Changing an antibody Fv at its interface with an (Fe-S)-binding protein

The starting design is an antibody Fv that sits across the two ends of its target, an (Fe-S)-binding protein from the TACK group, or possibly one domain of it. Structures and binding effects here are all computed, and none has been measured. Residues are numbered sequentially along each chain, not by an antibody convention.

Target: MRLQILRELSKCSFCGLCEWVCPVLRIEVKRNYGPRGRVNSILFQLREGLWTKAGEEGIFTCLLCGACSTQCPAGVDIENSVRLFRYYLSKKGIP

Starting design: VH: EVKLVESGGGLVKPGGSLKLSCTASGITLSNYAMSWVRQIPEKRLEWVASIHLLDYIHYPDSVKGRFTISRDNVRNILYLQMSSLRSEDTALYYCARDYDFDYWGQGTLVTVSS VL: DIVMTQAAFSNPVTLGTSASISCRSTKSLYDPKLGTLLYWYLQKPGQSPQLLIYQGSIRFSGVPDRFSSSGSGTDFTLRISRVEAEDVGVYYCAQDYGKEPTFGGGTKLEIK

In silico complex, binder last:
Amino acid sequence: MRLQILRELSKCSFCGLCEWVCPVLRIEVKRNYGPRGRVNSILFQLREGLWTKAGEEGIFTCLLCGACSTQCPAGVDIENSVRLFRYYLSKKGIP
Amino acid sequence: EVKLVESGGGLVKPGGSLKLSCTASGITLSNYAMSWVRQIPEKRLEWVASIHLLDYIHYPDSVKGRFTISRDNVRNILYLQMSSLRSEDTALYYCARDYDFDYWGQGTLVTVSS
Amino acid sequence: DIVMTQAAFSNPVTLGTSASISCRSTKSLYDPKLGTLLYWYLQKPGQSPQLLIYQGSIRFSGVPDRFSSSGSGTDFTLRISRVEAEDVGVYYCAQDYGKEPTFGGGTKLEIK
């Protein structure tokens, strides 16, 4: 599933149009708590092997509401990619 | 370029122990899920262990309690400690990247025989 | 536990013709969120396995477009158009939808 996540998220141009609908980002005004920051954190791990506490917090505070995925002009399924990446980290159910 | 090289295979008696190593270059092993997959001679492939990010570990029931996957992040080496070996553990053992198995080593042969 | 089933041999093929390799799973590998969690691997003689297809139908980097995979739910086919001598080997299907990844028994492709 790493290849699957990487293929989906590589569609992202980092335009930021998804950020304004994220309920977590509205409360926690830090980039890693928004959908663009989550995409970036996942791609850093999958491409470069970089995994940080900030990235972990962004991934596991996502509500999986799907609002960001509806706003992406490239059709990136950000919510599902976060779901898949959580499963990839543990190979168990979504925490 | 990703390169995985297994070592530590050999002939061992039933009930014995063996430790396999997988040396990696071109990737940092601690940043990926890593797996061991074995190939029973002239037969199918069988997954035997994975270590995930944050060191979550999974085994099939066939090896659980007998095999231990680990890694040395400083030396960039993946290990498989095998104990209580049985004749059915005779196989060529590969290390492979994650559950996609998109990179494989050349394998190391383990023979369990009286 | 998901069992993957393949025939052990395909019919020998003439170079430049098409070959098909079948694989069946005991459970659907399709999930509306995860997609199709089917993989194909080639093991050439004397070599380790190499990834050909992931996510049901997506070719891995460097795999020629004469390789394709199709199917639904529980029945899958790897098709090789214009078979070349380098395509000789054993083809494995595999799944990563269940709790544990499992492989088919492999199908040997031979040239006439």
């Amino acid at each position: 599933m790493r290849l699957q996540i990487l293929r989906e998220l590589s569609k992202c141009s980092f335009c930021g149009l998804c950020e304004w609908v994220c309920p977590v980002l509205r409360i926690e005004v830090k980039r890693n708590y928004g959908p663009r920051g989550r995409v970036n954190s996942i791609l850093f791990q999958l491409r470069e092997g970089l995994w940080t506490k900030a990235g972990e917090e962004g991934i596991f505070t996502c509500l999986l509401c799907g609002a960001c995925s509806t706003q992406c002009p490239a059709g990136v399924d950000i919510e599902n990619s976060v779901r898949l990446f959580r499963y990839y980290l543990s190979k168990k159910g979504i925490p | 370029e990703v390169k995985l090289v297994e070592s530590g295979g050999g002939l061992v008696k039933p009930g014995g122990s063996l430790k396999l190593s997988c040396t990696a270059s071109g990737i940092t092993l601690s940043n990926y899920a890593m797996s061991w997959v074995r190939q029973i001679p002239e037969k199918r492939l069988e997954w035997v262990a994975s270590i995930h990010l944050l060191d979550y570990i999974h085994y099939p029931d066939s090896v659980k309690g007998r095999f231990t996957i680990s890694r040395d992040n400083v030396r960039n080496i993946l290990y498989l400690q095998m104990s209580s070996l049985r004749s059915e553990d005779t196989a060529l053992y590969y290390c492979a990247r994650d559950y996609d198995f998109d990179y494989w080593g050349q394998g190391t042969l383990v023979t369990v025989s009286s | 536990d998901i069992v993957m089933t393949q025939a052990a041999f395909s019919n020998p093929v003439t170079l430049g013709t098409s070959a098909s390799i079948s694989c069946r799973s005991t459970k659907s590998l399709y999930d509306p969120k995860l997609g199709t969690l089917l993989y194909w691997y080639l093991q050439k003689p004397g070599q380790s396995p190499q990834l050909l297809i992931y996510q049901g139908s997506i070719r891995f980097s460097g795999v020629p477009d004469r390789f394709s995979s199709s199917g639904s739910g529980t029945d899958f086919t790897l098709r090789i158009s214009r078979v070349e001598a380098e395509d000789v080997g054993v083809y494995y299907c595999a799944q990563d939808y269940g709790k544990e990844p499992t492989f088919g028994g492999g199908t040997k492709l031979e040239i006439k």

At the target's N-terminus, heavy-chain Asp100 in CDR-H3 hydrogen-bonds to the backbone of Met1, Arg2 and Leu3, while the light chain lies along the helix carrying Leu3, Gln4 and Arg7. CDR-L1 and CDR-H2 meet the target's C-terminal helix, from Asn80 to Ser90, and CDR-H1 reaches its Gln45 and Gly49. Light-chain Asp96 forms a salt bridge with target Lys91. Each step alters the working design, the best one so far.

The first step is heavy-chain Leu53→Gln/His58→Val/Arg97→Gln. In CDR-H2, Leu53 rests on target Gln45, Tyr88 and Leu89, and His58 on Lys91; Arg97 in CDR-H3 lies near the like-charged target Arg2. The combination is predicted to be unfavorable for binding. No reliable pose emerges. A polar amide may suit the largely hydrophobic patch under position 53 poorly, though three changes share the result.

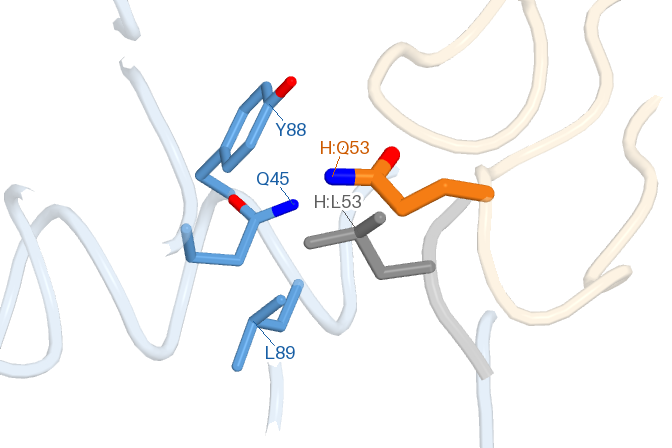
Heavy-chain Leu53→Gln beside target Gln45, Tyr88 and Leu89, with the old side chain gray, the new one orange and the target's residues blue. Only one of the repeated predictions is pictured each time, with dashes for its possible hydrogen bonds; a bond that most other predictions lack is treated as absent in the text.

Next comes heavy-chain Leu53→Lys/Asp98→Gly/Asp102→Val. Besides the same leucine, this replaces two CDR-H3 aspartates: Asp98 lies against target Arg2 and Asp102 forms a salt bridge with it. Relative to the working design, the variant is predicted to bind worse. Its placement is again uncertain. Putting a charge on a hydrophobic patch and removing the acids beside an arginine are both plausible costs.

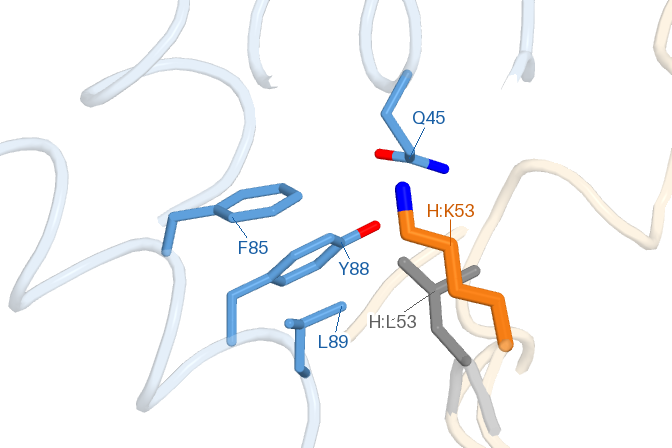
Heavy-chain Leu53→Lys, laid onto the earlier pose, with target Gln45, Phe85, Tyr88 and Leu89.

The third step is heavy-chain Asn31→Phe/Tyr99→Phe/Asp100→Glu. Asn31 in CDR-H1 hydrogen-bonds to target Gln45 and Gly49, Tyr99 leans on Lys91, and Asp100 holds the N-terminal backbone. Set against the working design, the variant is predicted to bind about the same, and it is not kept. Phe31 retains the main-chain bond to Gln45, Phe99 still meets Lys91, and Glu100 still bonds to Met1 and Leu3. Hydrogen bonds to Gly49 and Arg2 disappear, as does one from light-chain Tyr39 to Met1, but enough seems to survive to make the exchange neutral.

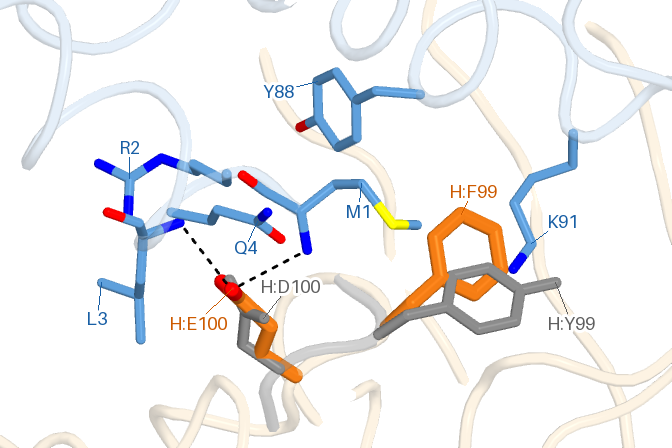
Heavy-chain Tyr99→Phe/Asp100→Glu with target Met1 to Gln4, Tyr88 and Lys91.

The fourth step joins heavy-chain Leu53→Phe/Tyr56→Ser to light-chain Leu34→Arg. Leu53 occupies its patch by target Tyr88 and Leu89, and Tyr56 touches Ser90. Leu34 in CDR-L1 lies on target Leu84 and makes a main-chain hydrogen bond to Gln4. This binder is expected to hold the target far more avidly, and it becomes the working design. Phe53 keeps the leucine's partners and adds Trp51, Ser56 meets Gly93, and Arg34 extends to Met1 and Tyr87 while keeping its old contacts. Heavy-chain His58 also gains a bond to the target's Lys92 backbone, and Tyr99 reaches Tyr88. The larger side chains at 53 and 34 probably cover more hydrophobic surface, but their shares cannot be separated.

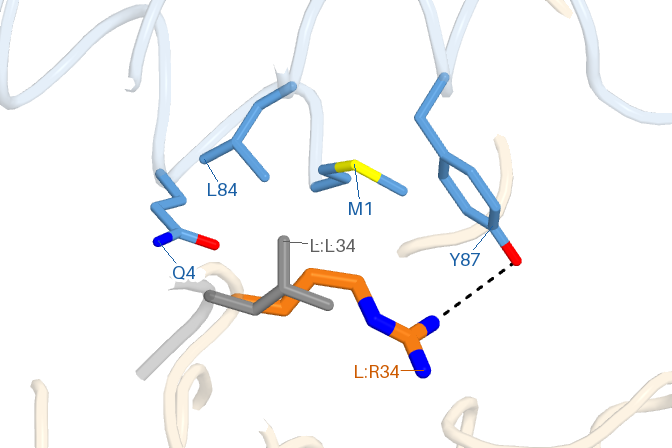
Light-chain Leu34→Arg with target Met1, Gln4, Leu84 and Tyr87.

Heavy-chain His52→Gln is then tried with light-chain Lys33→Arg/Gly35→Ala. His52 in CDR-H2 bonds to the target's Tyr88 backbone and touches Leu89 and Ile94. In CDR-L1, Lys33 bonds through its main chain to target Asn80 and lies against the like-charged Arg83, while Gly35 has no steady partner. The predicted effect on binding is strongly unfavorable. No dependable pose is found, so the contacts cannot explain the loss.

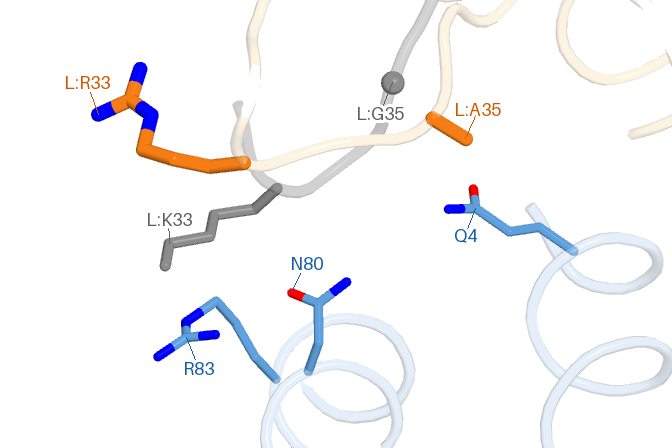
Light-chain Lys33→Arg/Gly35→Ala, laid onto the earlier pose, with target Gln4, Asn80 and Arg83.

The sixth step is light-chain Lys33→Arg/Tyr54→Ile, altering the lysine beside target Asn80 and Arg83 and a framework tyrosine that covers Leu3. Relative to the working design, modelled binding is much worse. Arg33 keeps the lysine's contacts and adds a bond to the Pro95 backbone, and Ile54 still meets Leu3. The losses lie elsewhere: heavy-chain Asp98 gives up a salt bridge with target Arg2, His58 its bond to Lys92, and Tyr99 its contact with Tyr88. The tyrosine ring may help to seat the whole Fv, although it is not tested alone.

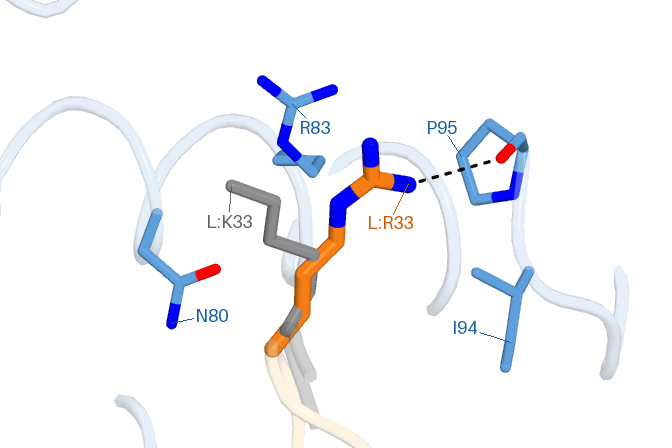
Light-chain Lys33→Arg with target Asn80, Arg83, Ile94 and Pro95.

Heavy-chain His52→Glu/Phe53→Leu alters two neighbors, the histidine bonded to the target's Tyr88 backbone and the ring spanning Gln45, Trp51, Tyr88 and Leu89. Of the two designs, the variant is predicted to bind more weakly. Glu52 bonds to the Lys91 backbone instead, and Leu53 reaches only Gln45 and Leu89. A carboxylate cannot donate a hydrogen bond to a backbone carbonyl as histidine can, and leucine covers less surface; either may matter.

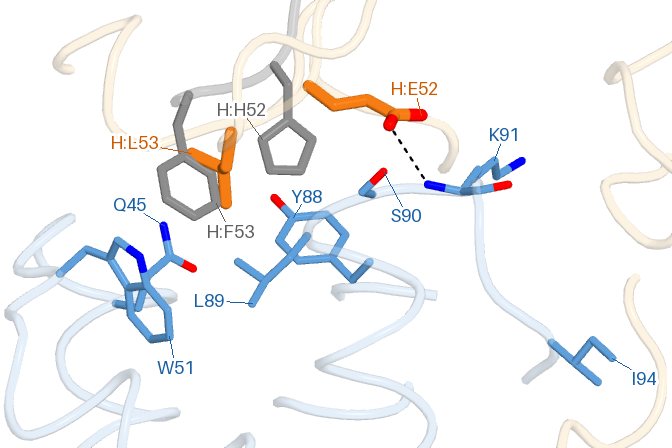
Heavy-chain His52→Glu/Phe53→Leu with target Gln45, Trp51, Tyr88, Leu89 and Lys91.

The eighth step is heavy-chain Phe53→Tyr/Tyr99→Trp. Both original rings touch target Tyr88, with Phe53 also on Gln45, Trp51 and Leu89, and Tyr99 on Lys91. This binder is expected to hold the target less avidly than the working design. Neither new ring reaches Tyr88, and Trp99 only grazes Lys91. The added hydroxyl or the bulkier indole may fit poorly, suggesting that aromatic character alone is not enough.

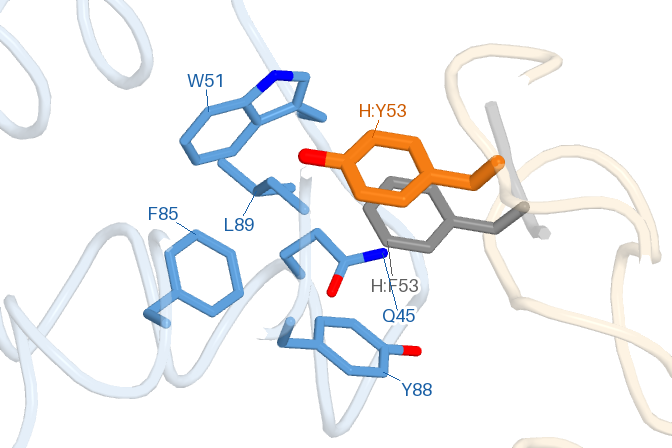
Heavy-chain Phe53→Tyr with target Gln45, Trp51, Phe85, Tyr88 and Leu89.

Heavy-chain Arg97→Ile is next paired with light-chain Ile58→Lys. Arg97 sits close to the positive charge of target Arg2, and Ile58 in CDR-L2 rests on Arg7. The pair is predicted to be unfavorable. Ile97 does settle against Arg2, but Lys58 leaves Arg7 and only brushes Asn80, and heavy-chain Asn31 and His58 lose bonds to the target's Glu48 and Lys92. Relieving one like-charge pairing perhaps fails to pay for introducing another.

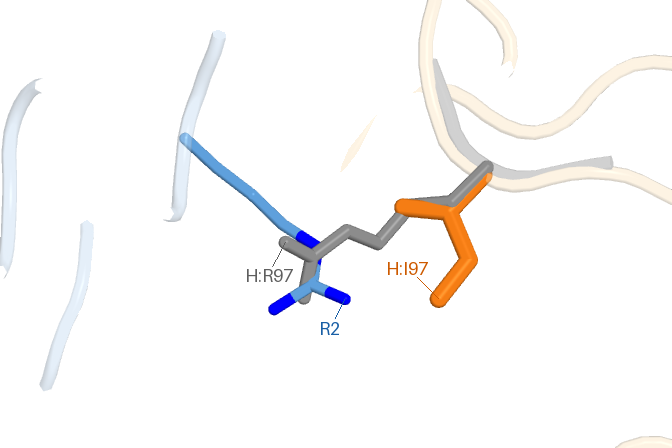
Heavy-chain Arg97→Ile beside target Arg2, with the old binder laid onto the new pose.

The tenth step combines heavy-chain His52→Glu/Tyr99→Ile with light-chain Lys33→Tyr. His52 and Tyr99 both engage target Tyr88, and Lys33 lies by Asn80 and Arg83. Relative to the working design, the variant is predicted to bind far worse. Tyr33 adds a main-chain bond to Gln4, but Glu52 makes only glancing contacts and Ile99 keeps just Lys91. Heavy-chain Phe53 also leaves Tyr88, and Asp100 loses its bond to Leu3. Three residues releasing Tyr88 together is a likely cause.

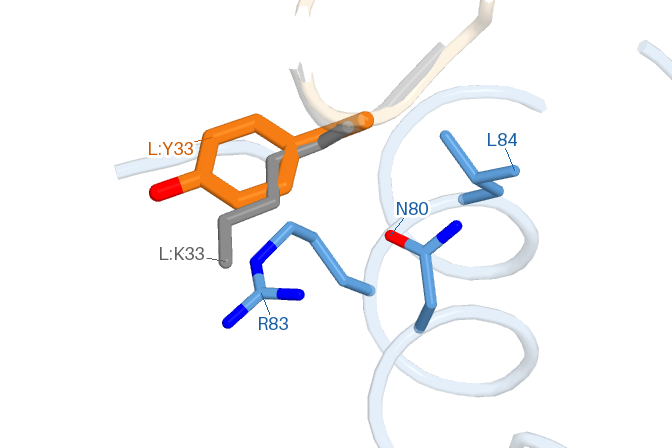
Light-chain Lys33→Tyr with target Asn80, Arg83 and Leu84.

Heavy-chain Leu54→Tyr/Asp100→Tyr follows, together with light-chain Arg34→His. Leu54 in CDR-H2 skims target Trp51, Leu89 and Ile94, Asp100 bonds to the Met1 and Leu3 backbone, and Arg34 covers Met1, Leu84 and Tyr87. Against the working design, the variant's computed binding is much weaker. It finds no convincing pose. Losing the carboxylate is a reasonable suspect, since an acid suits the exposed backbone amides at the start of a helix, but the other changes may contribute.

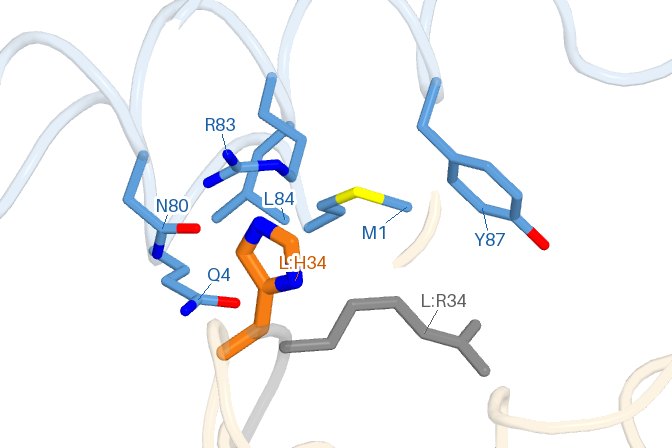
Light-chain Arg34→His, laid onto the earlier pose, with target Met1, Gln4, Arg83, Leu84 and Tyr87.

The twelfth step is heavy-chain His52→Gln/Leu54→Ile, replacing the histidine bonded to the target's Tyr88 backbone and the leucine in loose contact with Trp51, Leu89 and Ile94. This binder is expected to hold the target more avidly, and both changes are carried forward. Gln52 preserves the hydrogen bond and lies against Tyr88 and Leu89, while Ile54 settles onto Leu89. Heavy-chain Phe53 loses Tyr88, His58 shifts from Lys92 to Lys91, and light-chain Arg34 gains Pro95. Unlike glutamate, glutamine remains a hydrogen-bond donor, and the branched isoleucine may complete the fit. Gln52 was also in the fifth step, so its value appears to depend on its companions.

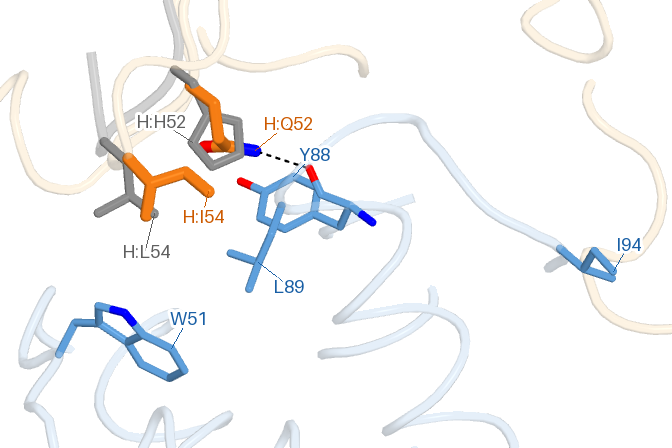
Heavy-chain His52→Gln/Leu54→Ile with target Trp51, Tyr88, Leu89 and Ile94.

Heavy-chain Tyr32→Leu is then combined with light-chain Lys33→Arg/Gly35→Ala. Tyr32 in CDR-H1 rests on target Arg2, Lys33 engages Asn80 near Arg83, and Gly35 has no lasting contact. The combination is predicted to be favorable and becomes the working design. Leu32 only grazes Tyr88, and Arg33 scarcely meets Asn80 and Arg83, but Ala35 now lies on Leu84 and Pro95. Light-chain Arg34 gains Ile94, and both light-chain Leu37 and heavy-chain Asp100 gain packing against Met1. The new methyl group may help CDR-L1 nestle against the target's tail. The same light-chain pair fared badly in the fifth step, so it probably depends on heavy-chain Ile54, Leu32 or both.

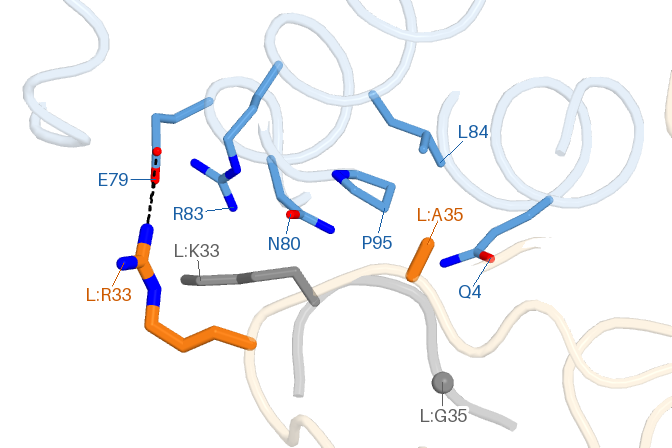
Light-chain Lys33→Arg/Gly35→Ala with target Gln4, Asn80, Arg83, Leu84 and Pro95.

The fourteenth step pairs heavy-chain Asn31→Pro with light-chain Gly98→Asn. Asn31 bonds through its main chain to target Gln45 and touches Gly49, while Gly98 in CDR-L3 just reaches Tyr87. Relative to the working design, the variant is predicted to bind much worse. Its pose is unresolved. Proline restricts the backbone in a way that the tolerated phenylalanine did not, and a side chain at 98 may crowd its loop.

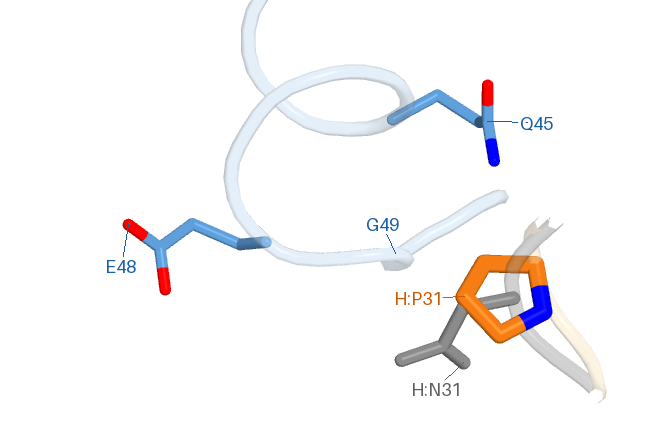
Heavy-chain Asn31→Pro, laid onto the earlier pose, with target Gln45, Glu48 and Gly49.

Heavy-chain Ile54→Pro is tried with light-chain Tyr39→Val/Gly98→Arg. Ile54 rests on target Leu89, Tyr39 bonds to the Met1 backbone, and Gly98 lies at the edge of Tyr87. Of the two designs, the variant is computed to bind far more weakly. It cannot be placed with confidence. Valine lacks the bonding hydroxyl, proline may distort CDR-H2, and the glycine is again replaced, so several causes are possible.

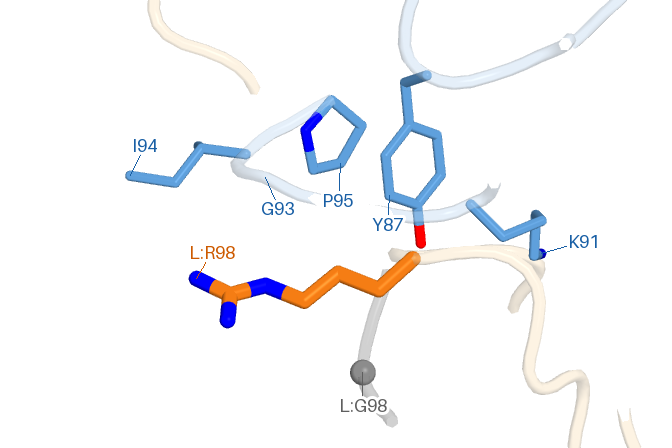
Light-chain Gly98→Arg, laid onto the earlier pose, with target Tyr87, Lys91, Ile94 and Pro95.

The sixteenth step joins heavy-chain Asp102→Tyr to light-chain Thr36→His/Tyr54→Ile. Asp102 now only skirts target Arg2 and Leu3, Thr36 makes a main-chain bond to Gln4, and Tyr54 covers Leu3 and Arg7. This binder is expected to hold the target far less avidly than the working design. No reliable pose results. All three changes border the N-terminal helix and may jointly spoil the fit there; Ile54 in the light chain also accompanied the large loss in the sixth step.

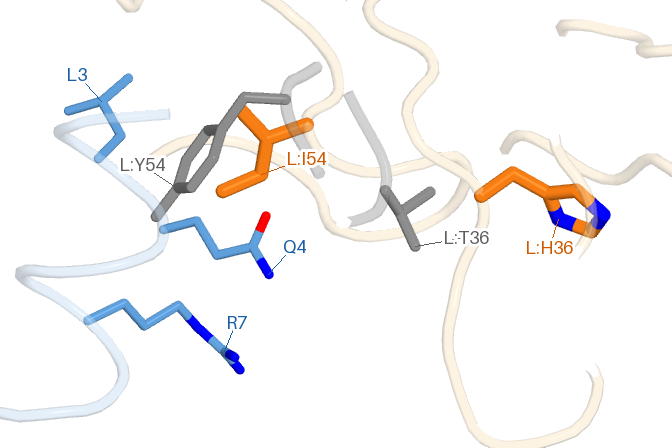
Light-chain Thr36→His/Tyr54→Ile, laid onto the earlier pose, with target Leu3, Gln4 and Arg7.

The best design overall is that of the thirteenth step, carrying heavy-chain Tyr32→Leu/His52→Gln/Leu53→Phe/Leu54→Ile/Tyr56→Ser and light-chain Lys33→Arg/Leu34→Arg/Gly35→Ala. Its interface is modelled with confidence, and it is predicted to bind far better than the starting design.

Final design: VH: EVKLVESGGGLVKPGGSLKLSCTASGITLSNLAMSWVRQIPEKRLEWVASIQFIDSIHYPDSVKGRFTISRDNVRNILYLQMSSLRSEDTALYYCARDYDFDYWGQGTLVTVSS VL: DIVMTQAAFSNPVTLGTSASISCRSTKSLYDPRRATLLYWYLQKPGQSPQLLIYQGSIRFSGVPDRFSSSGSGTDFTLRISRVEAEDVGVYYCAQDYGKEPTFGGGTKLEIK

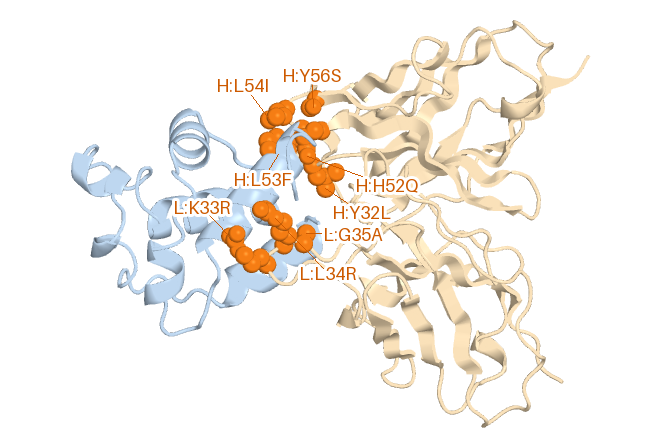
The whole final complex, with the target pale blue, the binder pale orange and the side chains that differ from the start as orange spheres.

The predictions favor a binder that holds both ends of this target. At the N-terminus they favor an acid at heavy-chain 100 for the backbone of Met1 to Leu3, heavy-chain Asp98 against Arg2, and light-chain Tyr39, Tyr54 and Ile58 along Met1, Leu3 and Arg7. Around target Trp51, Tyr88 and Leu89, they favor a hydrogen-bond donor at heavy-chain 52, phenylalanine at 53 and isoleucine at 54, with tyrosine or phenylalanine at 99 beside Lys91, which also pairs with light-chain Asp96. Toward target Leu84, Ile94 and Pro95, they favor a long arginine at light-chain 34 and, in the right heavy-chain setting, a small alanine at 35.

The predictions disfavor variants with glutamine or lysine at heavy-chain 53, glutamate at 52, proline at 31 or 54, or fewer acids in CDR-H3, and those replacing light-chain Tyr54 or Gly98. Every change was made in company, so these preferences are inferences from combinations.